# Designing a nanobody against a VapC toxin

Target, a type II toxin-antitoxin system VapC family toxin from Chitinophagaceae: MVNRYLLDTNIIIARFDESLPEKGKNFLDKIGSELSVITRIELLGWGSLTVETYIRMTDFVNDSIVYLLTESITRKAIDLRQTFKRLKTPDAIIAATAIEHGLALVTRNLDDFKQIPGLTIIKPFDLN

Starting nanobody: EVQLVESGGGLVQAGGSLRLSCVASGITLSDFYMAWYRQPPGNERDWVATIYDDRTFYADSVKGRFTVSRDNAKNTLYLQMNSLEPEDTATYYCWDFPRDIWGQGTLVTVSS

Here is the predicted structure of the unmutated complex.
Amino acid sequence: MVNRYLLDTNIIIARFDESLPEKGKNFLDKIGSELSVITRIELLGWGSLTVETYIRMTDFVNDSIVYLLTESITRKAIDLRQTFKRLKTPDAIIAATAIEHGLALVTRNLDDFKQIPGLTIIKPFDLN
Amino acid sequence: EVQLVESGGGLVQAGGSLRLSCVASGITLSDFYMAWYRQPPGNERDWVATIYDDRTFYADSVKGRFTVSRDNAKNTLYLQMNSLEPEDTATYYCWDFPRDIWGQGTLVTVSS
């Protein structure tokens, strides 16, 4: 039973721009929001954010569980990067966070993560 | 006034190529989270590609055929579309996340 989901940055942004298909929107509306610290940084770290966008993203993050970069996540991310040479550090930390906390990763891009054993992936754009 | 303007759309035969441009006016694109979306006739807008720093992401349907890139000196986002198929027919939009702005769109028609 997987009741908990880790959201990545681009799926959150797709929800806010209203382009996500209706079934994907409905899925995201029904689940709790859990984030890697990487996702928090990526959502809020833009120097060009308007005040309106910053407030919207801050409210979303404040309503979310945010997982810090712990030693266990760090070690897992290191192992993933050693195993998957094309996996960049932010994605390794996101995948490691999902694996170490038993979360399914919700993303719009399967190819970055599909090779990683033990990682369940949900693509809201492909839900029927 | 801040605007994104797409160009480069048109009619192309299946198997052909097009390069779309998205030029920002009224702002400097210095920290990018930008995306291309497309809206096929009579359908909902679909995500196509995202660029974030040097990271790029692609919908499965365009992976290997489309490439998103940017040229900061020209304040421009590009979408290189190769091996076009009739299913790629759509109005293509660019979007800037930090400012939450959209372009007006450029129509791509791929004939069989």

The target site includes hydrophobic I13 and M57, a loop spanning G45 to T50, acidic E42 and D91, and a polar stretch around R108. Numbering runs sequentially along each chain, without an antibody scheme.

All structures, and all verdicts on whether a swap helps binding, are computed rather than measured. Each variant is made from the best design so far, called the reference, and compared with it.

## CDR2 and the CDR3 aromatics

What do Y52F and W95F do? Binder Y52 rests against target W46, and binder W95 against target I13 and D17.

Result: The variant is inferior by the score. It has no reliable pose, so contacts cannot explain why.

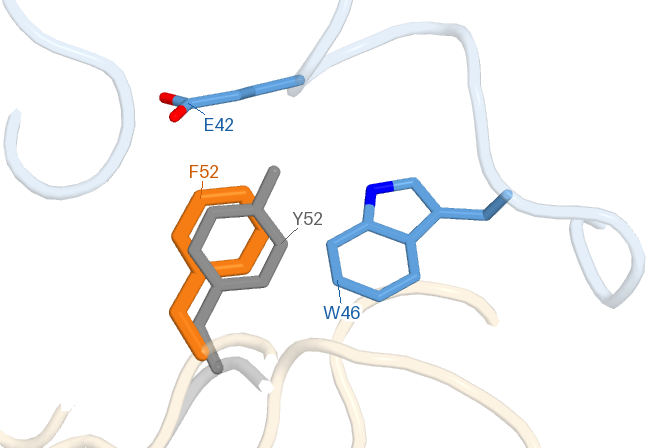
Y52F overlaid on the reference pose near target E42 and W46, with the old side chain gray, the new one orange and target residues blue. Each close-up shows one of several predicted models, with close polar atoms joined by dashes; only those that persist from model to model count as bonds in the text.

How do F57Y and Y58E fare? Binder F57 touches target N109, while binder Y58 has no regular partner.

Result: The score is essentially level, and the reference stays. Binder Y57 meets target R108 and hydrogen-bonds to N109, apparently for little net gain. Binder E58 remains unengaged.

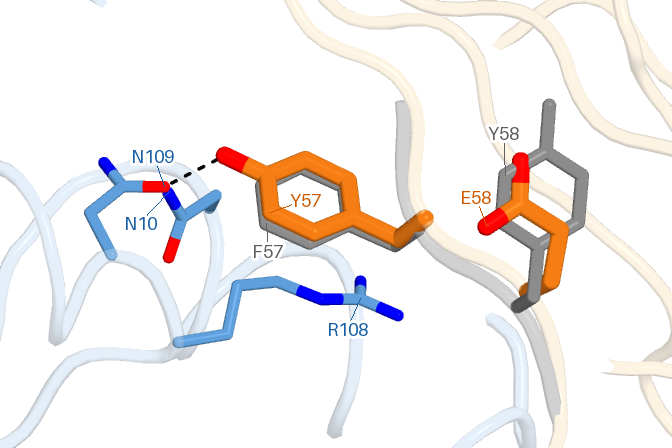
F57Y and Y58E near target N10, R108 and N109, with the old binder overlaid on the new pose.

What follows from Y52A and F97H? Binder Y52 touches target W46, and binder F97 sits among target I13, W46, L49, T53 and M57.

Result: By the score, this pair is inferior, and its pose is uncertain. Polar histidine may suit that largely hydrophobic patch poorly, though removing the tyrosine ring could also matter.

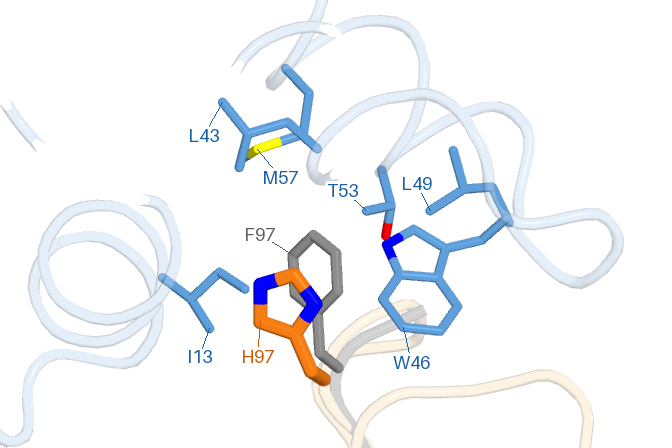
F97H overlaid on the reference pose among target I13, W46, L49 and M57.

What about D54Y and F57T, both in CDR2? Binder D54 only grazes target K88, and binder F57 leans on target N109.

Result: Far superior by the score, this variant becomes the reference. Binder Y54 lies against target K88, P90 and D91 and hydrogen-bonds to D91, while binder T57 still touches target N109. Replacing a negative charge near an aspartate with a broad, hydrogen-bonding ring plausibly helps, but neither swap is tested alone.

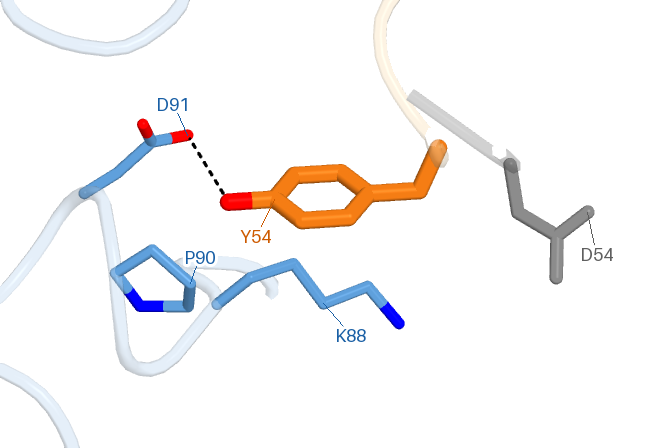
D54Y beside target K88, P90 and D91.

## The acidic patch and the target's W46 loop

What happens with D53Y and R99M? Binder D53 has no lasting contact, while binder R99 in CDR3 touches and hydrogen-bonds to target S48.

Result: The pair is superior by the score and is carried forward. Binder Y53 contacts target E42 and W46 and hydrogen-bonds to the E42 backbone. Binder M99 touches target S48 without the hydrogen bond. Added packing and less negative charge near target E42 may explain the gain.

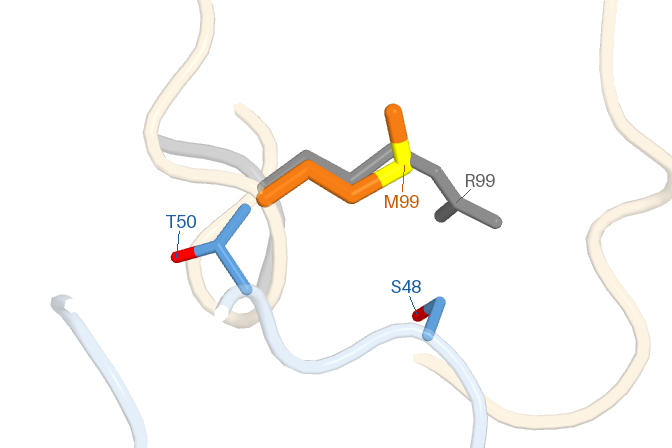
R99M beside target S48 and T50.

How does the design respond to Y53A and R55Y? Binder Y53 engages target E42 and W46, and binder R55 forms salt bridges with target E42 and D91.

Result: It is far inferior by the score. Binder A53 loses steady contact, and binder Y55 only brushes target D91 and D112. Giving up both ring packing and charge pairing is the likely cost.

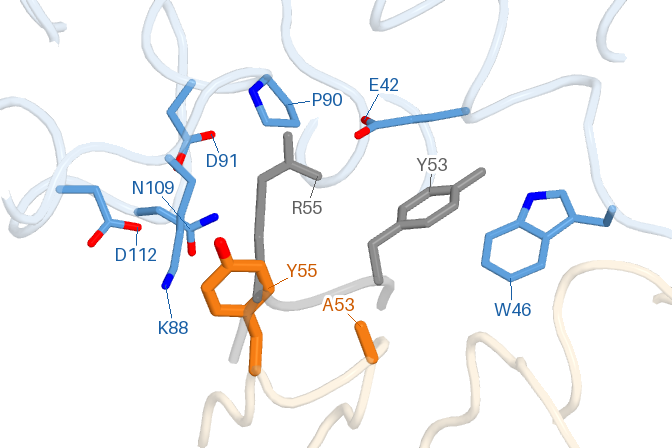
R55Y and Y53A near target E42, W46, D91 and D112.

What is the effect of Y54M with W95R? Binder Y54 covers target K88, P90 and D91, and binder W95 touches target I13 and D17.

Result: This variant proves far inferior by the score. Binder M54 retains only target K88, and binder R95 scarcely reaches target D17. Binder F97 also loses target T53 and M57, suggesting poorer packing in both loops.

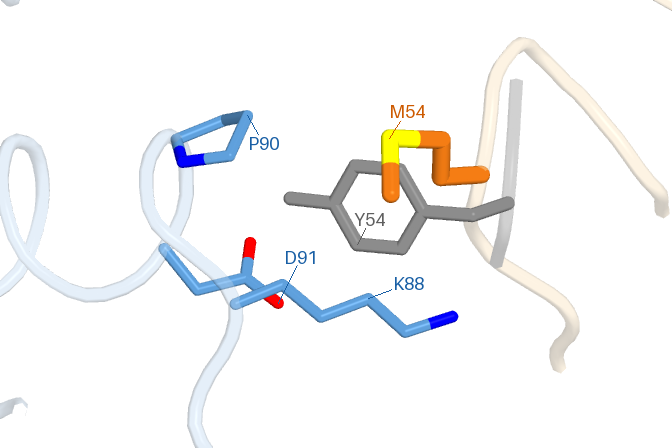
Y54M beside target K88, P90 and D91.

And Y54V with P98V? Binder Y54 has the same partners. Binder P98 in CDR3 lies against target W46, S48 and L49, with its backbone hydrogen-bonded to target T50 and T53.

Result: The combination is inferior by the score. Binder V54 makes no steady contact, while binder V98 keeps the packing but loses both hydrogen bonds. Valine may be too short at 54, and proline's rigidity may help position CDR3.

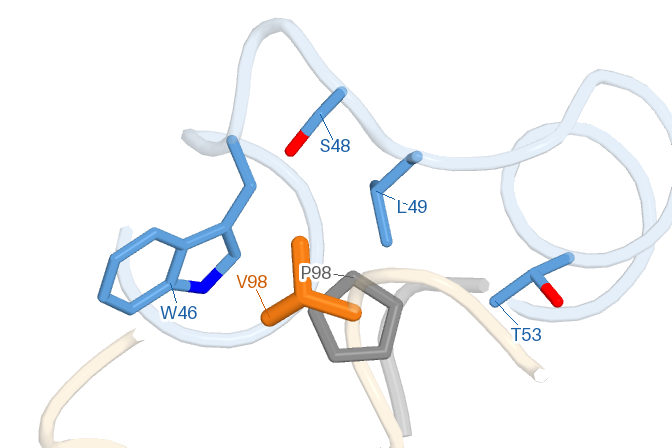
P98V near target W46, S48, L49 and T53.

## The hydrophobic patch

What do T57F and F97W bring? Binder T57 now hydrogen-bonds to the backbone of target R108, and binder F97 contacts target I13, W46, T53 and M57.

Result: By the score, the variant is far inferior. Binder F57 trades the hydrogen bond for packing. Binder W97 gains target L43 and L49, including a hydrogen bond to the L43 backbone, but both it and binder Y33 lose target W46. The larger rings may disturb the surrounding fit.

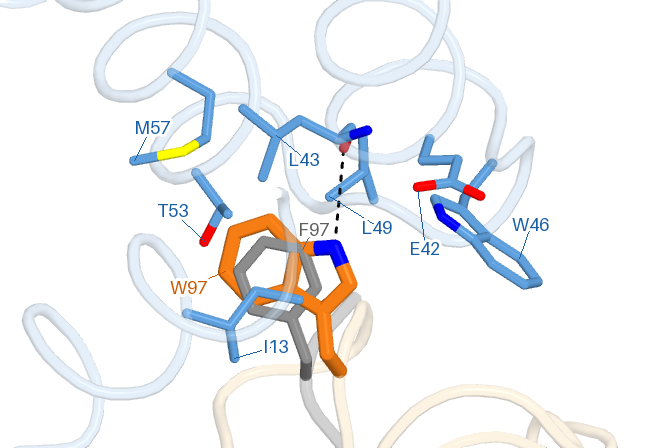
F97W among target I13, L43, W46, L49 and M57.

Where do Y52V and F97D lead? Binder Y52 now touches target T9 and N10 and hydrogen-bonds to N109. Binder F97 occupies the patch around target I13 and M57.

Result: The design is far inferior by the score, and no dependable pose emerges. Burying a charge among hydrophobic residues is probably costly, and valine cannot supply tyrosine's side-chain hydrogen bond.

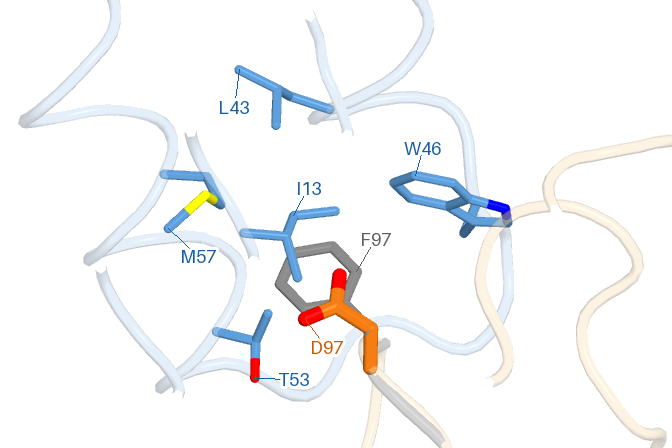
F97D overlaid on the reference pose among target I13, W46 and M57.

## CDR1 and its neighbours around target W46

How do D31Y and R55Y compare with the reference? Binder D31 in CDR1 touches target W46, and binder R55 pairs with target E42 and D91.

Result: Together they are far inferior by the score. Binder Y31 hardly meets target W46, and binder Y55 rests on target D91 without a salt bridge. Binder Y52, Y53 and Y54 all lose hydrogen bonds, suggesting that arginine helps seat CDR2.

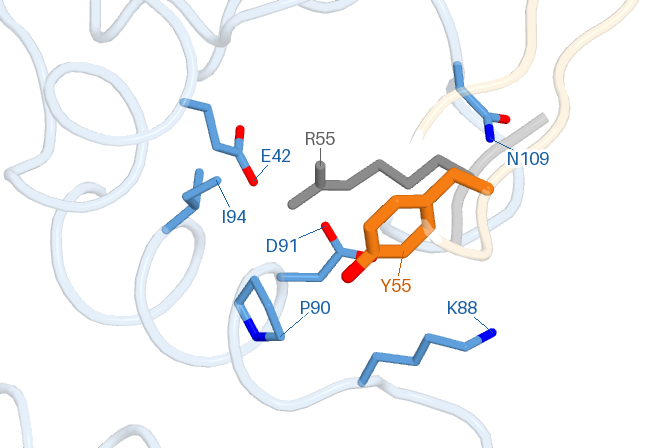
R55Y near target E42, D91 and N109.

What comes of D31A and Y53S? Both old binder residues touch target W46, and Y53 also engages target E42.

Result: This variant is inferior by the score. Binder A31 only skims target W46, and binder S53 has no consistent partner. The smaller side chains probably leave this surface less well covered.

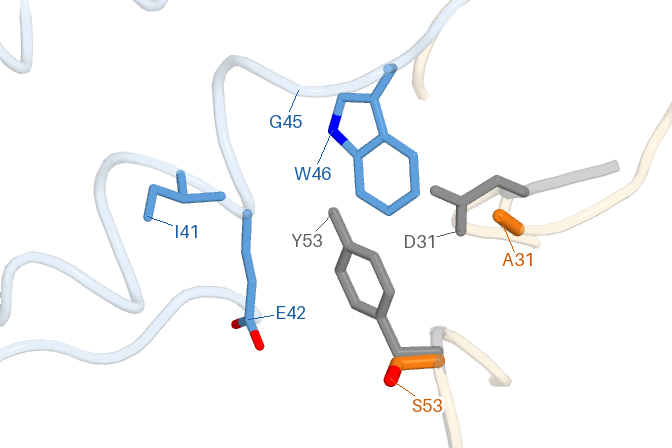
Y53S and D31A near target I41, E42, G45 and W46.

What changes with F32Y and M99H? Binder F32 in CDR1 lightly touches target W46, and binder M99 rests on target S48.

Result: The variant is superior by the score and becomes the reference. Binder Y32 settles against target W46, and binder H99 against target S48 and L49. Both hydrogen-bond to the side chain and backbone of target S48, so polar rings appear to suit this loop, although their separate contributions are unknown.

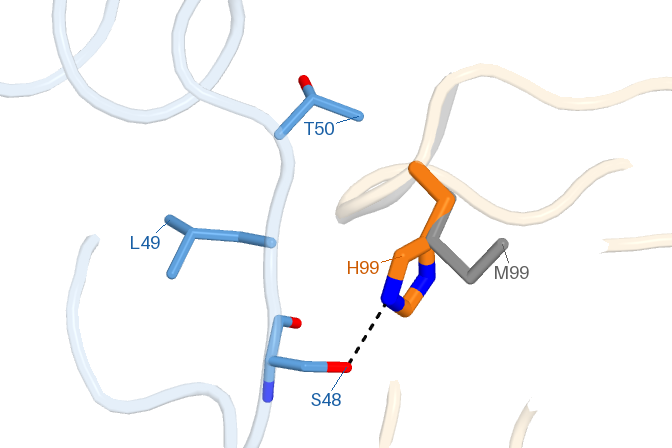
M99H beside target S48, L49 and T50.

## CDR2 and CDR3 across the site

What do R55E and F97L do? Binder R55 bridges target E42 and D91, while binder F97 contacts target I13, W46, T53 and M57.

Result: The pair is far inferior by the score and cannot be placed reliably. Glutamate would be expected to repel the target's acids, and leucine may fill the hydrophobic patch less fully.

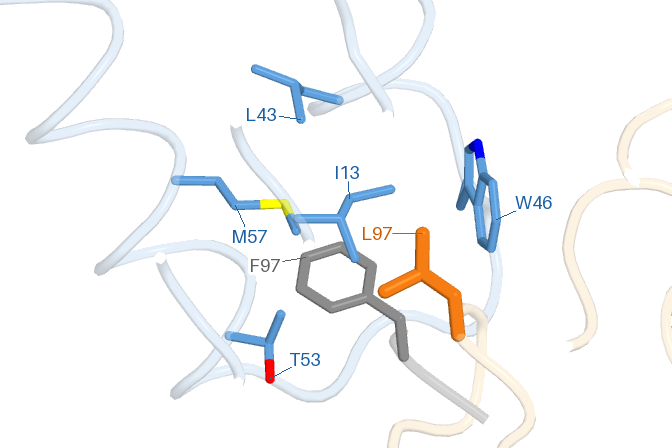
F97L among target I13, W46, T53 and M57.

How about Y53N and D100Y? Binder Y53 engages target E42 and W46, whereas binder D100 in CDR3 currently has no steady partner.

Result: By the score, this design is far inferior. Losing the ring at 53 may contribute, but with the pose unresolved, contacts offer no explanation.

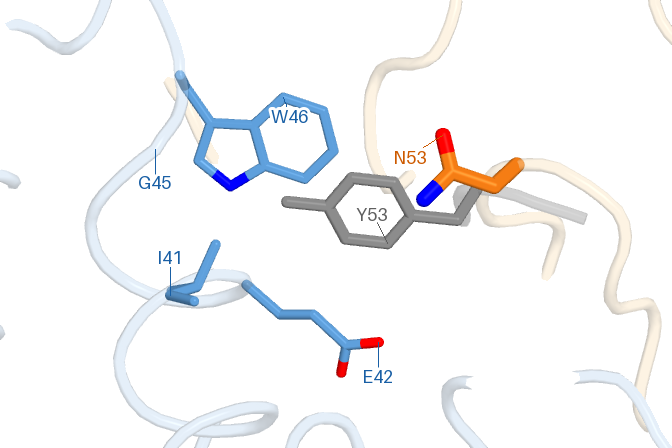
Y53N near target I41, E42, G45 and W46.

What happens with Y54M and R55K? Binder Y54 covers target K88, P90 and D91, and binder R55 pairs with target E42 and D91.

Result: The variant comes out far inferior by the score. Binder K55 preserves both salt bridges, while binder M54 touches only target K88. Charge pairing alone therefore seems insufficient, though the missing tyrosine and lysine's different shape could each be responsible.

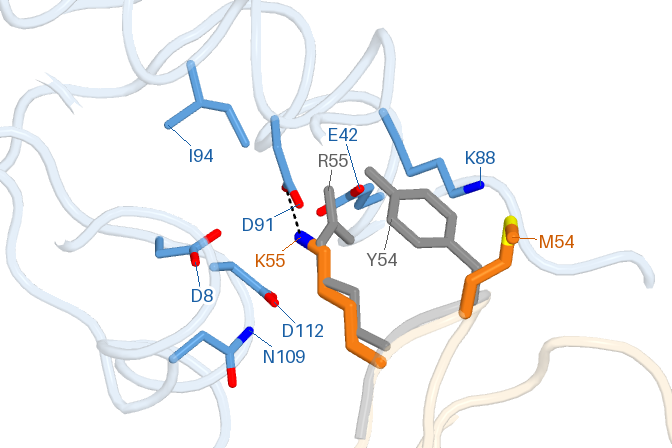
R55K and Y54M near target E42, K88 and D91.

## What this target wants

The best design overall: EVQLVESGGGLVQAGGSLRLSCVASGITLSDYYMAWYRQPPGNERDWVATIYYYRTTYADSVKGRFTVSRDNAKNTLYLQMNSLEPEDTATYYCWDFPHDIWGQGTLVTVSS

It carries F32Y, D53Y, D54Y, F57T and R99H, the last by way of methionine. It is far superior to the start by the score, and its interface is predicted with confidence.

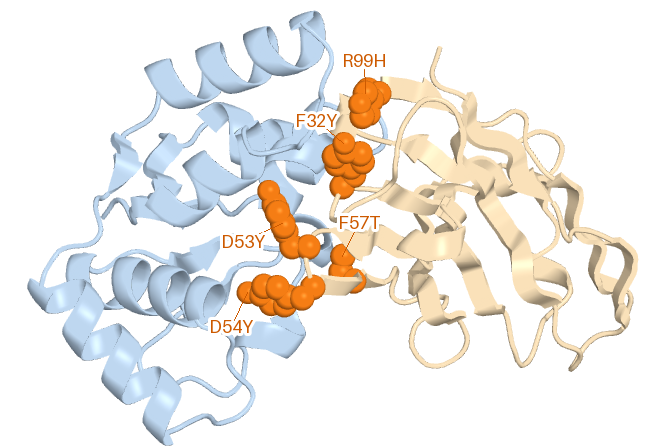
The final complex, with the target pale blue, the binder pale orange and side chains that differ from the start as orange spheres.

Because all swaps come in pairs, preferences at single positions are inferences. In CDR2, the predictions favor arginine at 55 between target E42 and D91, supported by tyrosines at 52, 53 and 54 that both pack and hydrogen-bond. Threonine at 57 suits the backbone of target R108.

In CDR3, they favor tryptophan at 95 and phenylalanine at 97 around target I13, with proline at 98 against the target's W46 loop. Polar rings at binder positions 32 and 99 provide partners for target S48.

The predictions argue against acidic side chains at binder positions 53 to 55, small replacements for the CDR2 tyrosines, and loss of the positive charge at 55. They also discourage changing binder F97, since every variant with a polar, charged, smaller or larger residue there is inferior by the score.